Biochemist: The target is a bacterial DUF5615 domain-containing protein.

Target sequence: MRILFDQGTPAPLRQHLGDHTVDTVAERGWSELSNGDLIARAEEADYDIVVTTDQNMRYQQNITGRRLAIVVLLSTAWPYVRLRTEEIHAALSKVRPGEFREVPIPR

Starting minibinder: QRFNFSKLLENAGKGEKEQFKQLQEYYEMFMKIIESGKASEEEVEEMFESVIEYAQYFVLTSKYPEHTKLLKELIDQVKNAWEEYLKRRQ

Here is the predicted structure of the unmutated complex.
């Protein structure tokens, strides 16, 4: 799948997602987009999934009916995110188009 | 003593700047826990590995040799601090 990381998603996580194509908003020059513009750009560029740490995005944005899915990591902290790669993989495989799916990242 | 992140942050693009600020935070957490003596060796090792993996990612992906040089210096300092921590616990 083609995955886009938003600004808050720890970039080294991509090294654990070798089964997927991962780009970051920084690599695309999209670091300054609003959440709504990011979603539109990601869908226009045929990304399947946006991975974000912005827990408010699901309450701000309606993606019902879009081809895009959004996975929300419930922490920005790389030391804890790196311990949950199996759960992140599972969320990526299970999320459906137009859906938000949250991944708990306990300390 | 502590690694100075000013040059990494000054030369970073906006997206890189946030990532280098996060690296700085994890580095400071690592240095604090080894200085406190209160964390378990397993907790210290997990933090060490987290900082190293984060920094090594940017060594591999950076387009700028100056950033790569600074990140390798950081990695060396973190490895030295880890080795000194282990010596003190023997």
């Amino acid at each position: 799948m083609r995955i886009l990381f938003d600004q808050g998603t720890p970039a080294p996580l991509r090294q654990h997602l070798g089964d997927h194509t991962v780009d970051t908003v920084a690599e695309r020059g999209w670091s300054e987009l609003s959440n709504g513009d990011l979603i539109a750009r990601a869908e226009e560029a045929d990304y399947d999934i946006v991975v974000t740490t912005d827990q408010n995005m699901r309450y701000q944005q309606n993606i019902t009916g879009r081809r895009l899915a959004i996975v929300v990591l419930l922490s920005t902290a790389w030391p804890y995110v790196r311990l949950r790669t199996e759960e992140i993989h599972a969320a990526l495989s299970k999320v459906r188009p137009g859906e938000f799916r949250e991944v708990p990242i306990p300390r | 003593q502590r690694f100075n992140f000013s040059k990494l942050l000054e030369n970073a693009g906006k997206g890189e700047k946030e990532q280098f600020k996060q690296l700085q935070e994890y580095y400071e957490m690592f240095m604090k826990i080894i200085e406190s003596g209160k964390a378990s060796e397993e907790e210290v090792e997990e933090m060490f590995e987290s900082v190293i993996e984060y920094a090594q990612y940017f060594v591999l992906t950076s387009k700028y040799p100056e950033h790569t040089k600074l990140l390798k210096e950081l990695i060396d300092q973190v490895k030295n601090a880890w080795e000194e921590y282990l010596k003190r616990r023997q």

Structural biologist: All the structures and binding effects we discuss are computed predictions, not measurements.

Biochemist: What happens with the binder mutations Gln22Leu and Asn80Gln?

Structural biologist: Gln22, on helix 2, grazes target Gly8, while Asn80, on helix 4, has no stable contact. Predicted affinity increases greatly, making this the running best. Leu22 brushes target Gly8 and Thr76, binder Gln19 gains a hydrogen bond to the target's Thr9 backbone, and binder Met29 meets target Pro79 and Tyr80. Leucine may seat helix 2 better, though neither mutation is isolated.

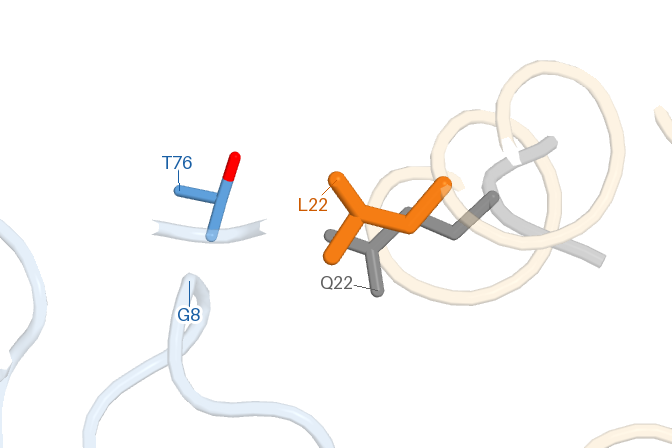
Gln22Leu, with the old side chain gray, the new one orange, and target Gly8 and Thr76 blue. Only one of the repeated predictions is pictured each time, with dashes for its possible hydrogen bonds; only those that persist from model to model count as bonds in the text.

Biochemist: And Tyr57Val, on helix 3?

Structural biologist: Tyr57 lies against target Ala11, Pro12, Arg14 and Gln15 and hydrogen-bonds to Arg14. The mutation is predicted to diminish binding sharply. Valine reaches only Ala11 and Pro12, and helix 2 loses contacts with target Gln7 and Glu32. It is probably too short to cover this patch.

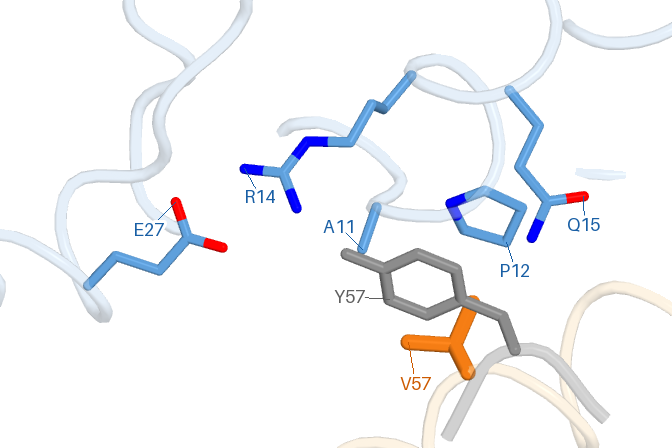
Tyr57Val beside target Ala11, Pro12, Arg14 and Gln15.

Biochemist: What about Glu18Gln with Glu49Tyr?

Structural biologist: Glu18 rests against target Gln7 and Gly8, and Glu49 skims target Arg82. This variant ranks far lower. The new residues only graze Gln7 and Arg82, binder Gln19 loses two backbone partners, and binder Met29 leaves target Pro79. Removing a negative charge near Arg82 may contribute, but either mutation could be responsible.

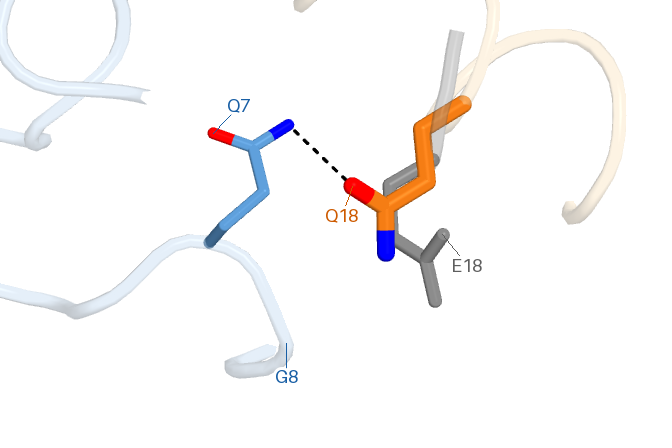
Glu18Gln beside target Gln7 and Gly8.

Biochemist: How do Gly15Asn, Leu22Ile, Tyr57Lys and Phe58Leu fare together?

Structural biologist: Gly15's backbone hydrogen-bonds to target Gln7, Leu22 brushes target Gly8 and Thr76, and Tyr57 covers target Ala11 and Pro12, which Phe58 skims. By the model, binding is far less likely. No reliable pose emerges; losing the ring at 57 is one plausible cause.

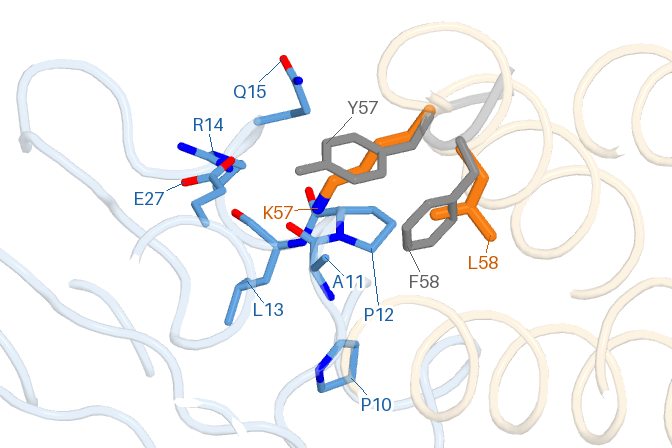
Tyr57Lys and Phe58Leu, overlaid on the earlier pose near target Ala11, Pro12 and Arg14.

Biochemist: What does Tyr26Asp do?

Structural biologist: Tyr26, on helix 2, contacts target Ala77, Trp78 and Pro79 and hydrogen-bonds to the target backbone at Thr76 and Trp78. The mutation is predicted to boost binding and joins the running best. Aspartate keeps the Trp78 bond and Pro79 contact, while binder Leu22, Glu46 and Met47 settle against target Gly8, Leu83 and Tyr80, respectively. Some other contacts go, but a smaller residue may let the helices fit more closely.

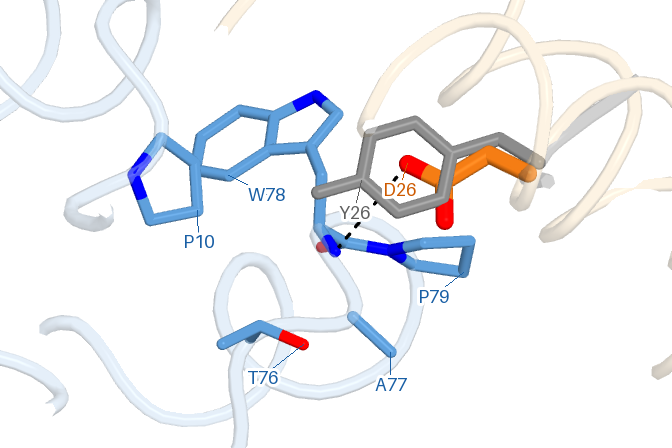
Tyr26Asp beside target Thr76, Ala77, Trp78 and Pro79.

Biochemist: And Asp26Glu with Glu46Trp?

Structural biologist: Asp26 holds target Trp78 and Pro79; Glu46, on helix 3, forms a salt bridge with target Arg82 and touches Leu83. Predicted affinity decreases. Trp46 spreads over target Pro79, Tyr80 and Leu83, but perhaps cannot offset losing both the salt bridge and position 26's hydrogen bond.

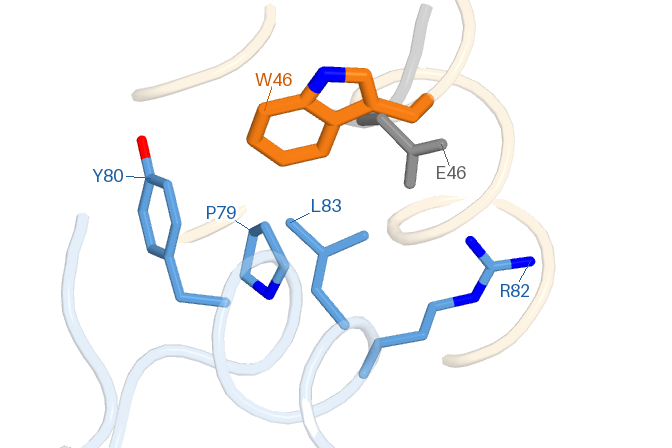
Glu46Trp beside target Pro79, Tyr80, Arg82 and Leu83.

Biochemist: What about Glu18Thr, Glu46Asn, Ser50Ala and Tyr64Asp?

Structural biologist: Glu18 touches target Gln7, and Glu46 pairs with target Arg82. Ser50 meets target Pro79 and bonds through its own backbone to Trp78, while loop residue Tyr64 has no lasting contact. The variant ranks higher and becomes the running best. Thr18 and Ala50 preserve those contacts, and Asn46 hydrogen-bonds to Arg82 and the Pro79 backbone. Those bonds may help, but no single mutation can take the credit.

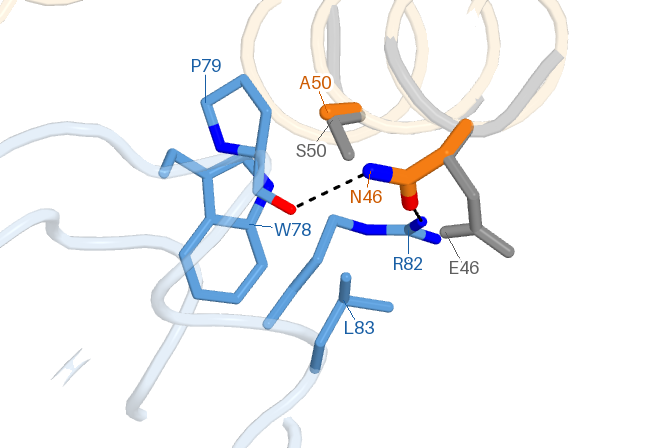
Glu46Asn and Ser50Ala beside target Trp78, Pro79, Arg82 and Leu83.

Biochemist: How about Gln19Asp with Tyr54Phe?

Structural biologist: Gln19 hydrogen-bonds to the target backbone at Gln7, Thr9 and Ala11, and Tyr54 nestles against target Pro10, Pro12 and Trp78. Predicted affinity decreases steeply, and the binder's placement is uncertain. Aspartate is shorter and lacks glutamine's hydrogen-bond donor, a likely problem, although the missing tyrosine hydroxyl could also matter.

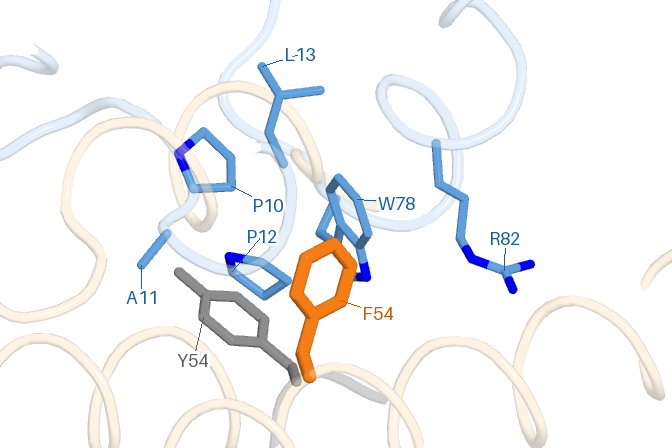
Tyr54Phe, overlaid on the earlier pose near target Pro10, Pro12 and Trp78.

Biochemist: What happens with Lys14Pro?

Structural biologist: Lys14, on helix 2, leans against target Glu32. Predicted affinity is essentially unchanged, so the running best stays. Proline keeps that contact, suggesting the positive charge is dispensable.

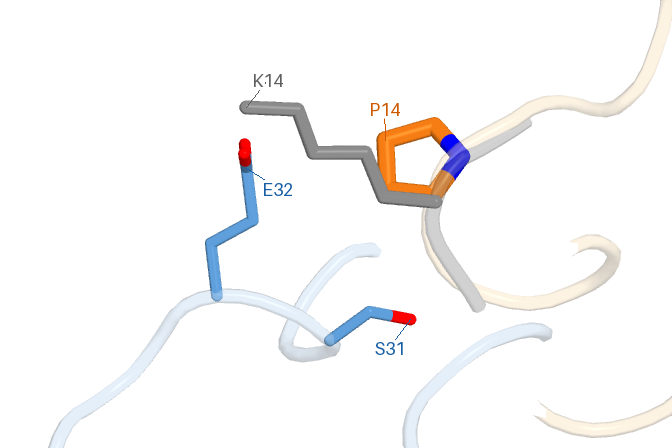
Lys14Pro beside target Ser31 and Glu32.

Biochemist: And Asp26Glu with Tyr57Phe?

Structural biologist: Asp26 now touches just target Pro79, while Tyr57 covers its patch and bonds to target Arg14. The pair is predicted to diminish binding. Both replacements keep their packing, but the Arg14 bond disappears and binder Leu22 leaves target Thr76. The lost hydroxyl may matter, as may the longer Glu26, which also appears in an earlier, lower-ranking variant.

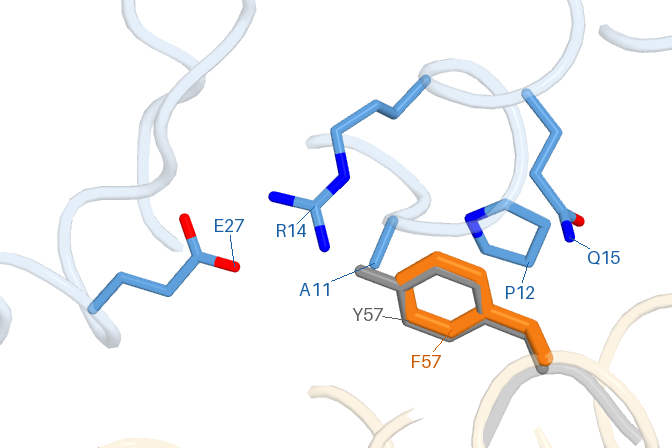
Tyr57Phe beside target Ala11, Pro12, Arg14 and Gln15.

Biochemist: What does Glu53Ile do?

Structural biologist: Glu53, on helix 3, engages the target through a hydrogen bond to His16, a salt bridge with Arg82 and contact with Trp78. The variant ranks about the same and is not kept. Isoleucine retains only Trp78, so those polar interactions may barely repay the cost of shedding water.

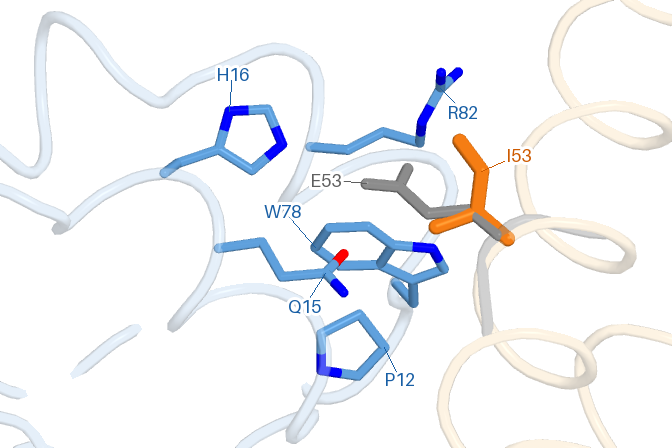
Glu53Ile beside target His16, Trp78 and Arg82.

Biochemist: How about Lys14His with Asn46Val?

Structural biologist: Lys14 meets target Glu32, and Asn46 engages target Pro79, Arg82 and Leu83. Predicted binding holds steady, and the running best stands. His14 grazes Glu32 and Val46 keeps only Leu83, suggesting that asparagine's hydrogen bonds are not essential.

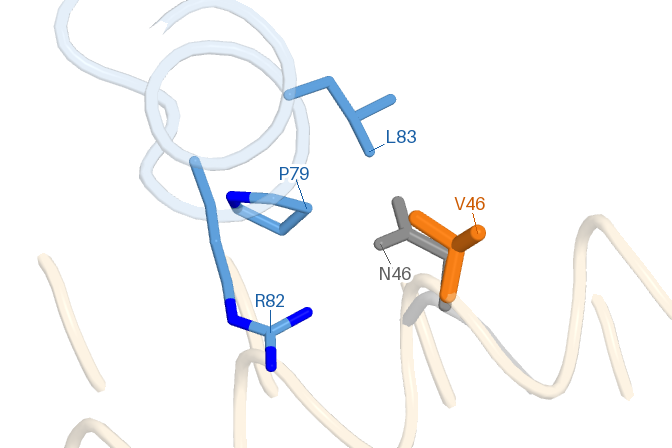
Asn46Val beside target Pro79, Arg82 and Leu83.

Biochemist: What about Asp26Trp, Asn46Phe, Ala50Met and Glu53Tyr?

Structural biologist: The four existing residues surround target Trp78, Pro79 and Arg82. By the model, this variant is much less likely to bind. It has no dependable pose, but every replacement is larger, so crowding is a reasonable guess.

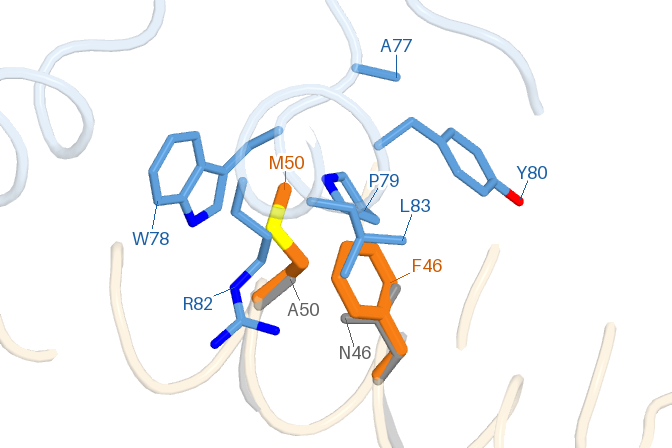
Asn46Phe and Ala50Met, overlaid on the earlier pose near target Trp78, Pro79 and Arg82.

Biochemist: And Gln19Phe alone?

Structural biologist: Gln19 bonds to the backbone of target Gln7, Thr9 and Ala11. Predicted affinity decreases greatly. Phenylalanine touches target Gln7 and Ala26 without those bonds, and binder Leu22 and Tyr57 lose packing against target Thr76 and Arg14. The glutamine amide probably anchors the binder in a way a nonpolar ring cannot.

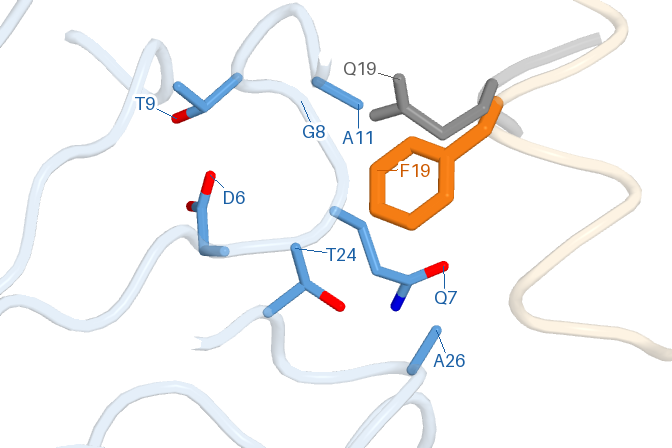
Gln19Phe beside target Gln7, Thr9, Ala11 and Ala26.

Biochemist: How do Asn46Glu, Phe58Leu, Lys69Arg and Val78Thr fare?

Structural biologist: Asn46 bonds to target Pro79 and Arg82, Phe58 skims target Ala11, and binder Lys69 and Val78, on helix 4, lack stable contacts. The variant ranks level with the running best, which stays. Glu46 forms a salt bridge with Arg82, perhaps an even trade, and the other three make no persistent contact.

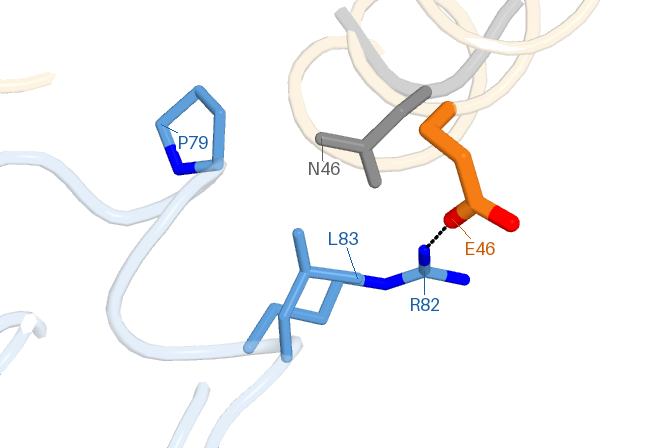
Asn46Glu beside target Pro79, Arg82 and Leu83.

Biochemist: What happens with Glu53Trp and Tyr54Leu?

Structural biologist: Both existing residues touch target Trp78, with Glu53 also reaching target His16 and Arg82, and Tyr54 target Pro10 and Pro12. The pair is predicted to diminish binding substantially. The binder adopts a different pose, with Trp53 against target Ala77, Trp78 and Pro79, and Leu54 against Pro79. Added bulk at 53 or the lost ring at 54 may spoil the original fit.

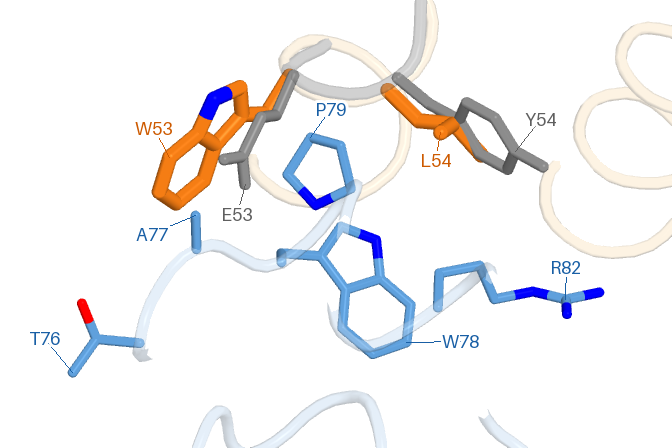
Glu53Trp and Tyr54Leu near target Ala77, Trp78 and Pro79, with the earlier binder overlaid on the variant's pose.

Biochemist: And Asn46Asp with Ala50Gly?

Structural biologist: Asn46 engages target Pro79, Arg82 and Leu83, and Ala50 meets target Trp78 and Pro79. By the model, binding is about as likely, and neither mutation is kept. Asp46 retains only Leu83 and Gly50 makes glancing contacts, so the lost interactions seem to contribute little.

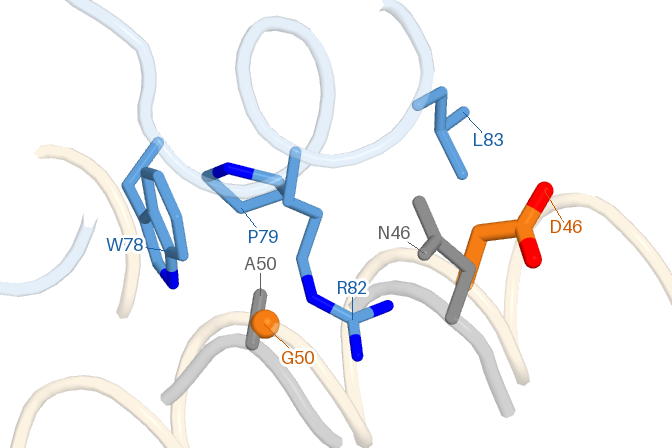
Asn46Asp and Ala50Gly beside target Trp78, Pro79, Arg82 and Leu83.

Biochemist: What about Thr18Met, Lys32Arg, Met47Ile and Thr68Ile?

Structural biologist: Thr18 touches target Gln7 and Met47 target Pro79, while Lys32 and Thr68 have no regular target partner. Predicted affinity stays about level, leaving the running best in place. Met18 and Ile47 keep the same partners, which may explain the tie, although binder Ala50 gains contact with target Arg82.

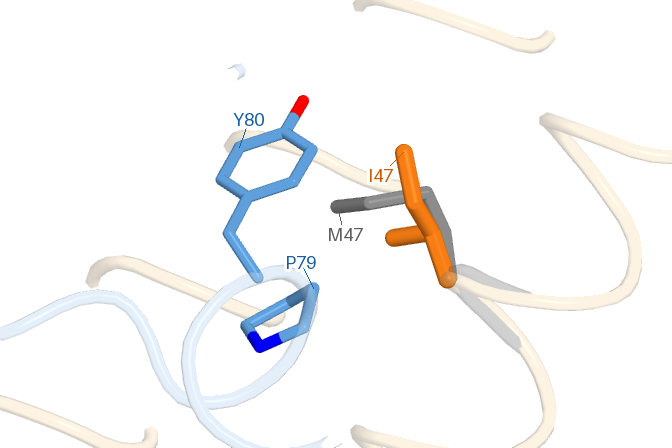
Met47Ile beside target Pro79 and Tyr80.

Biochemist: How about Gly15Ile, Gln19Tyr, Leu22Thr and Glu53Phe?

Structural biologist: Gly15 grazes target Ala26 and Ser31, Gln19 grips the target backbone, Leu22 meets target Gly8 and Thr76, and Glu53 engages target His16, Trp78 and Arg82. This variant ranks much lower. With no trustworthy pose, contacts cannot explain it, though losing the Gln19 amide is a likely contributor.

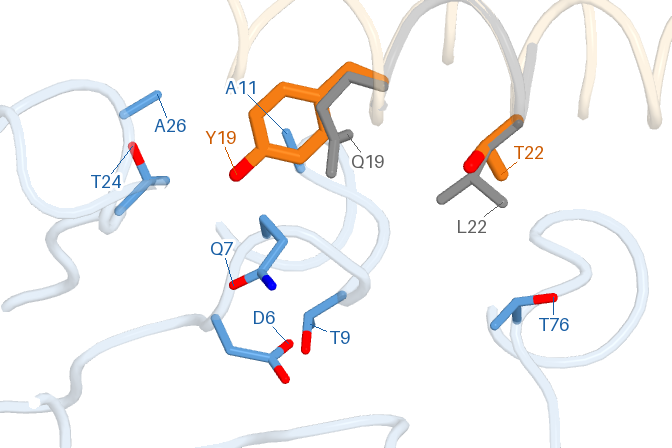
Gln19Tyr and Leu22Thr, overlaid on the earlier pose near target Gln7, Thr9, Ala11 and Thr76.

Biochemist: Which design is best overall?

Structural biologist: The one carrying Glu18Thr, Gln22Leu, Tyr26Asp, Glu46Asn, Ser50Ala, Tyr64Asp and Asn80Gln. It ranks far higher than the start, and its interface is confidently predicted.

Its sequence: QRFNFSKLLENAGKGEKTQFKLLQEDYEMFMKIIESGKASEEEVENMFEAVIEYAQYFVLTSKDPEHTKLLKELIDQVKQAWEEYLKRRQ

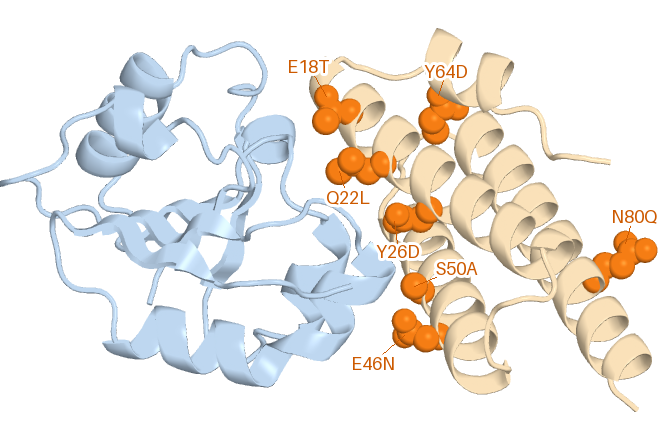
The final complex, with the target pale blue, the binder pale orange and side chains that differ from the start as orange spheres.

Biochemist: So what does this target want from a binder?

Structural biologist: The predictions favor an interface carried by helices 2 and 3. The clearest needs are Gln19, whose amide bonds to the target backbone at Gln7, Thr9 and Ala11, and Tyr57, which covers target Ala11, Pro12, Arg14 and Gln15. At binder position 26, beside target Pro79, compact aspartate is preferred to tyrosine. Leucine at 22, a small residue at 50 and tyrosine at 54 also look favorable, though that evidence comes from combined mutations.

Binder positions 14, 46 and 47 tolerate substitution, and 53 accepts glutamate or isoleucine. The predictions argue against replacing Gln19, shortening Tyr57, combining Gln18 with Tyr49, or crowding several large side chains around target Trp78 and Pro79.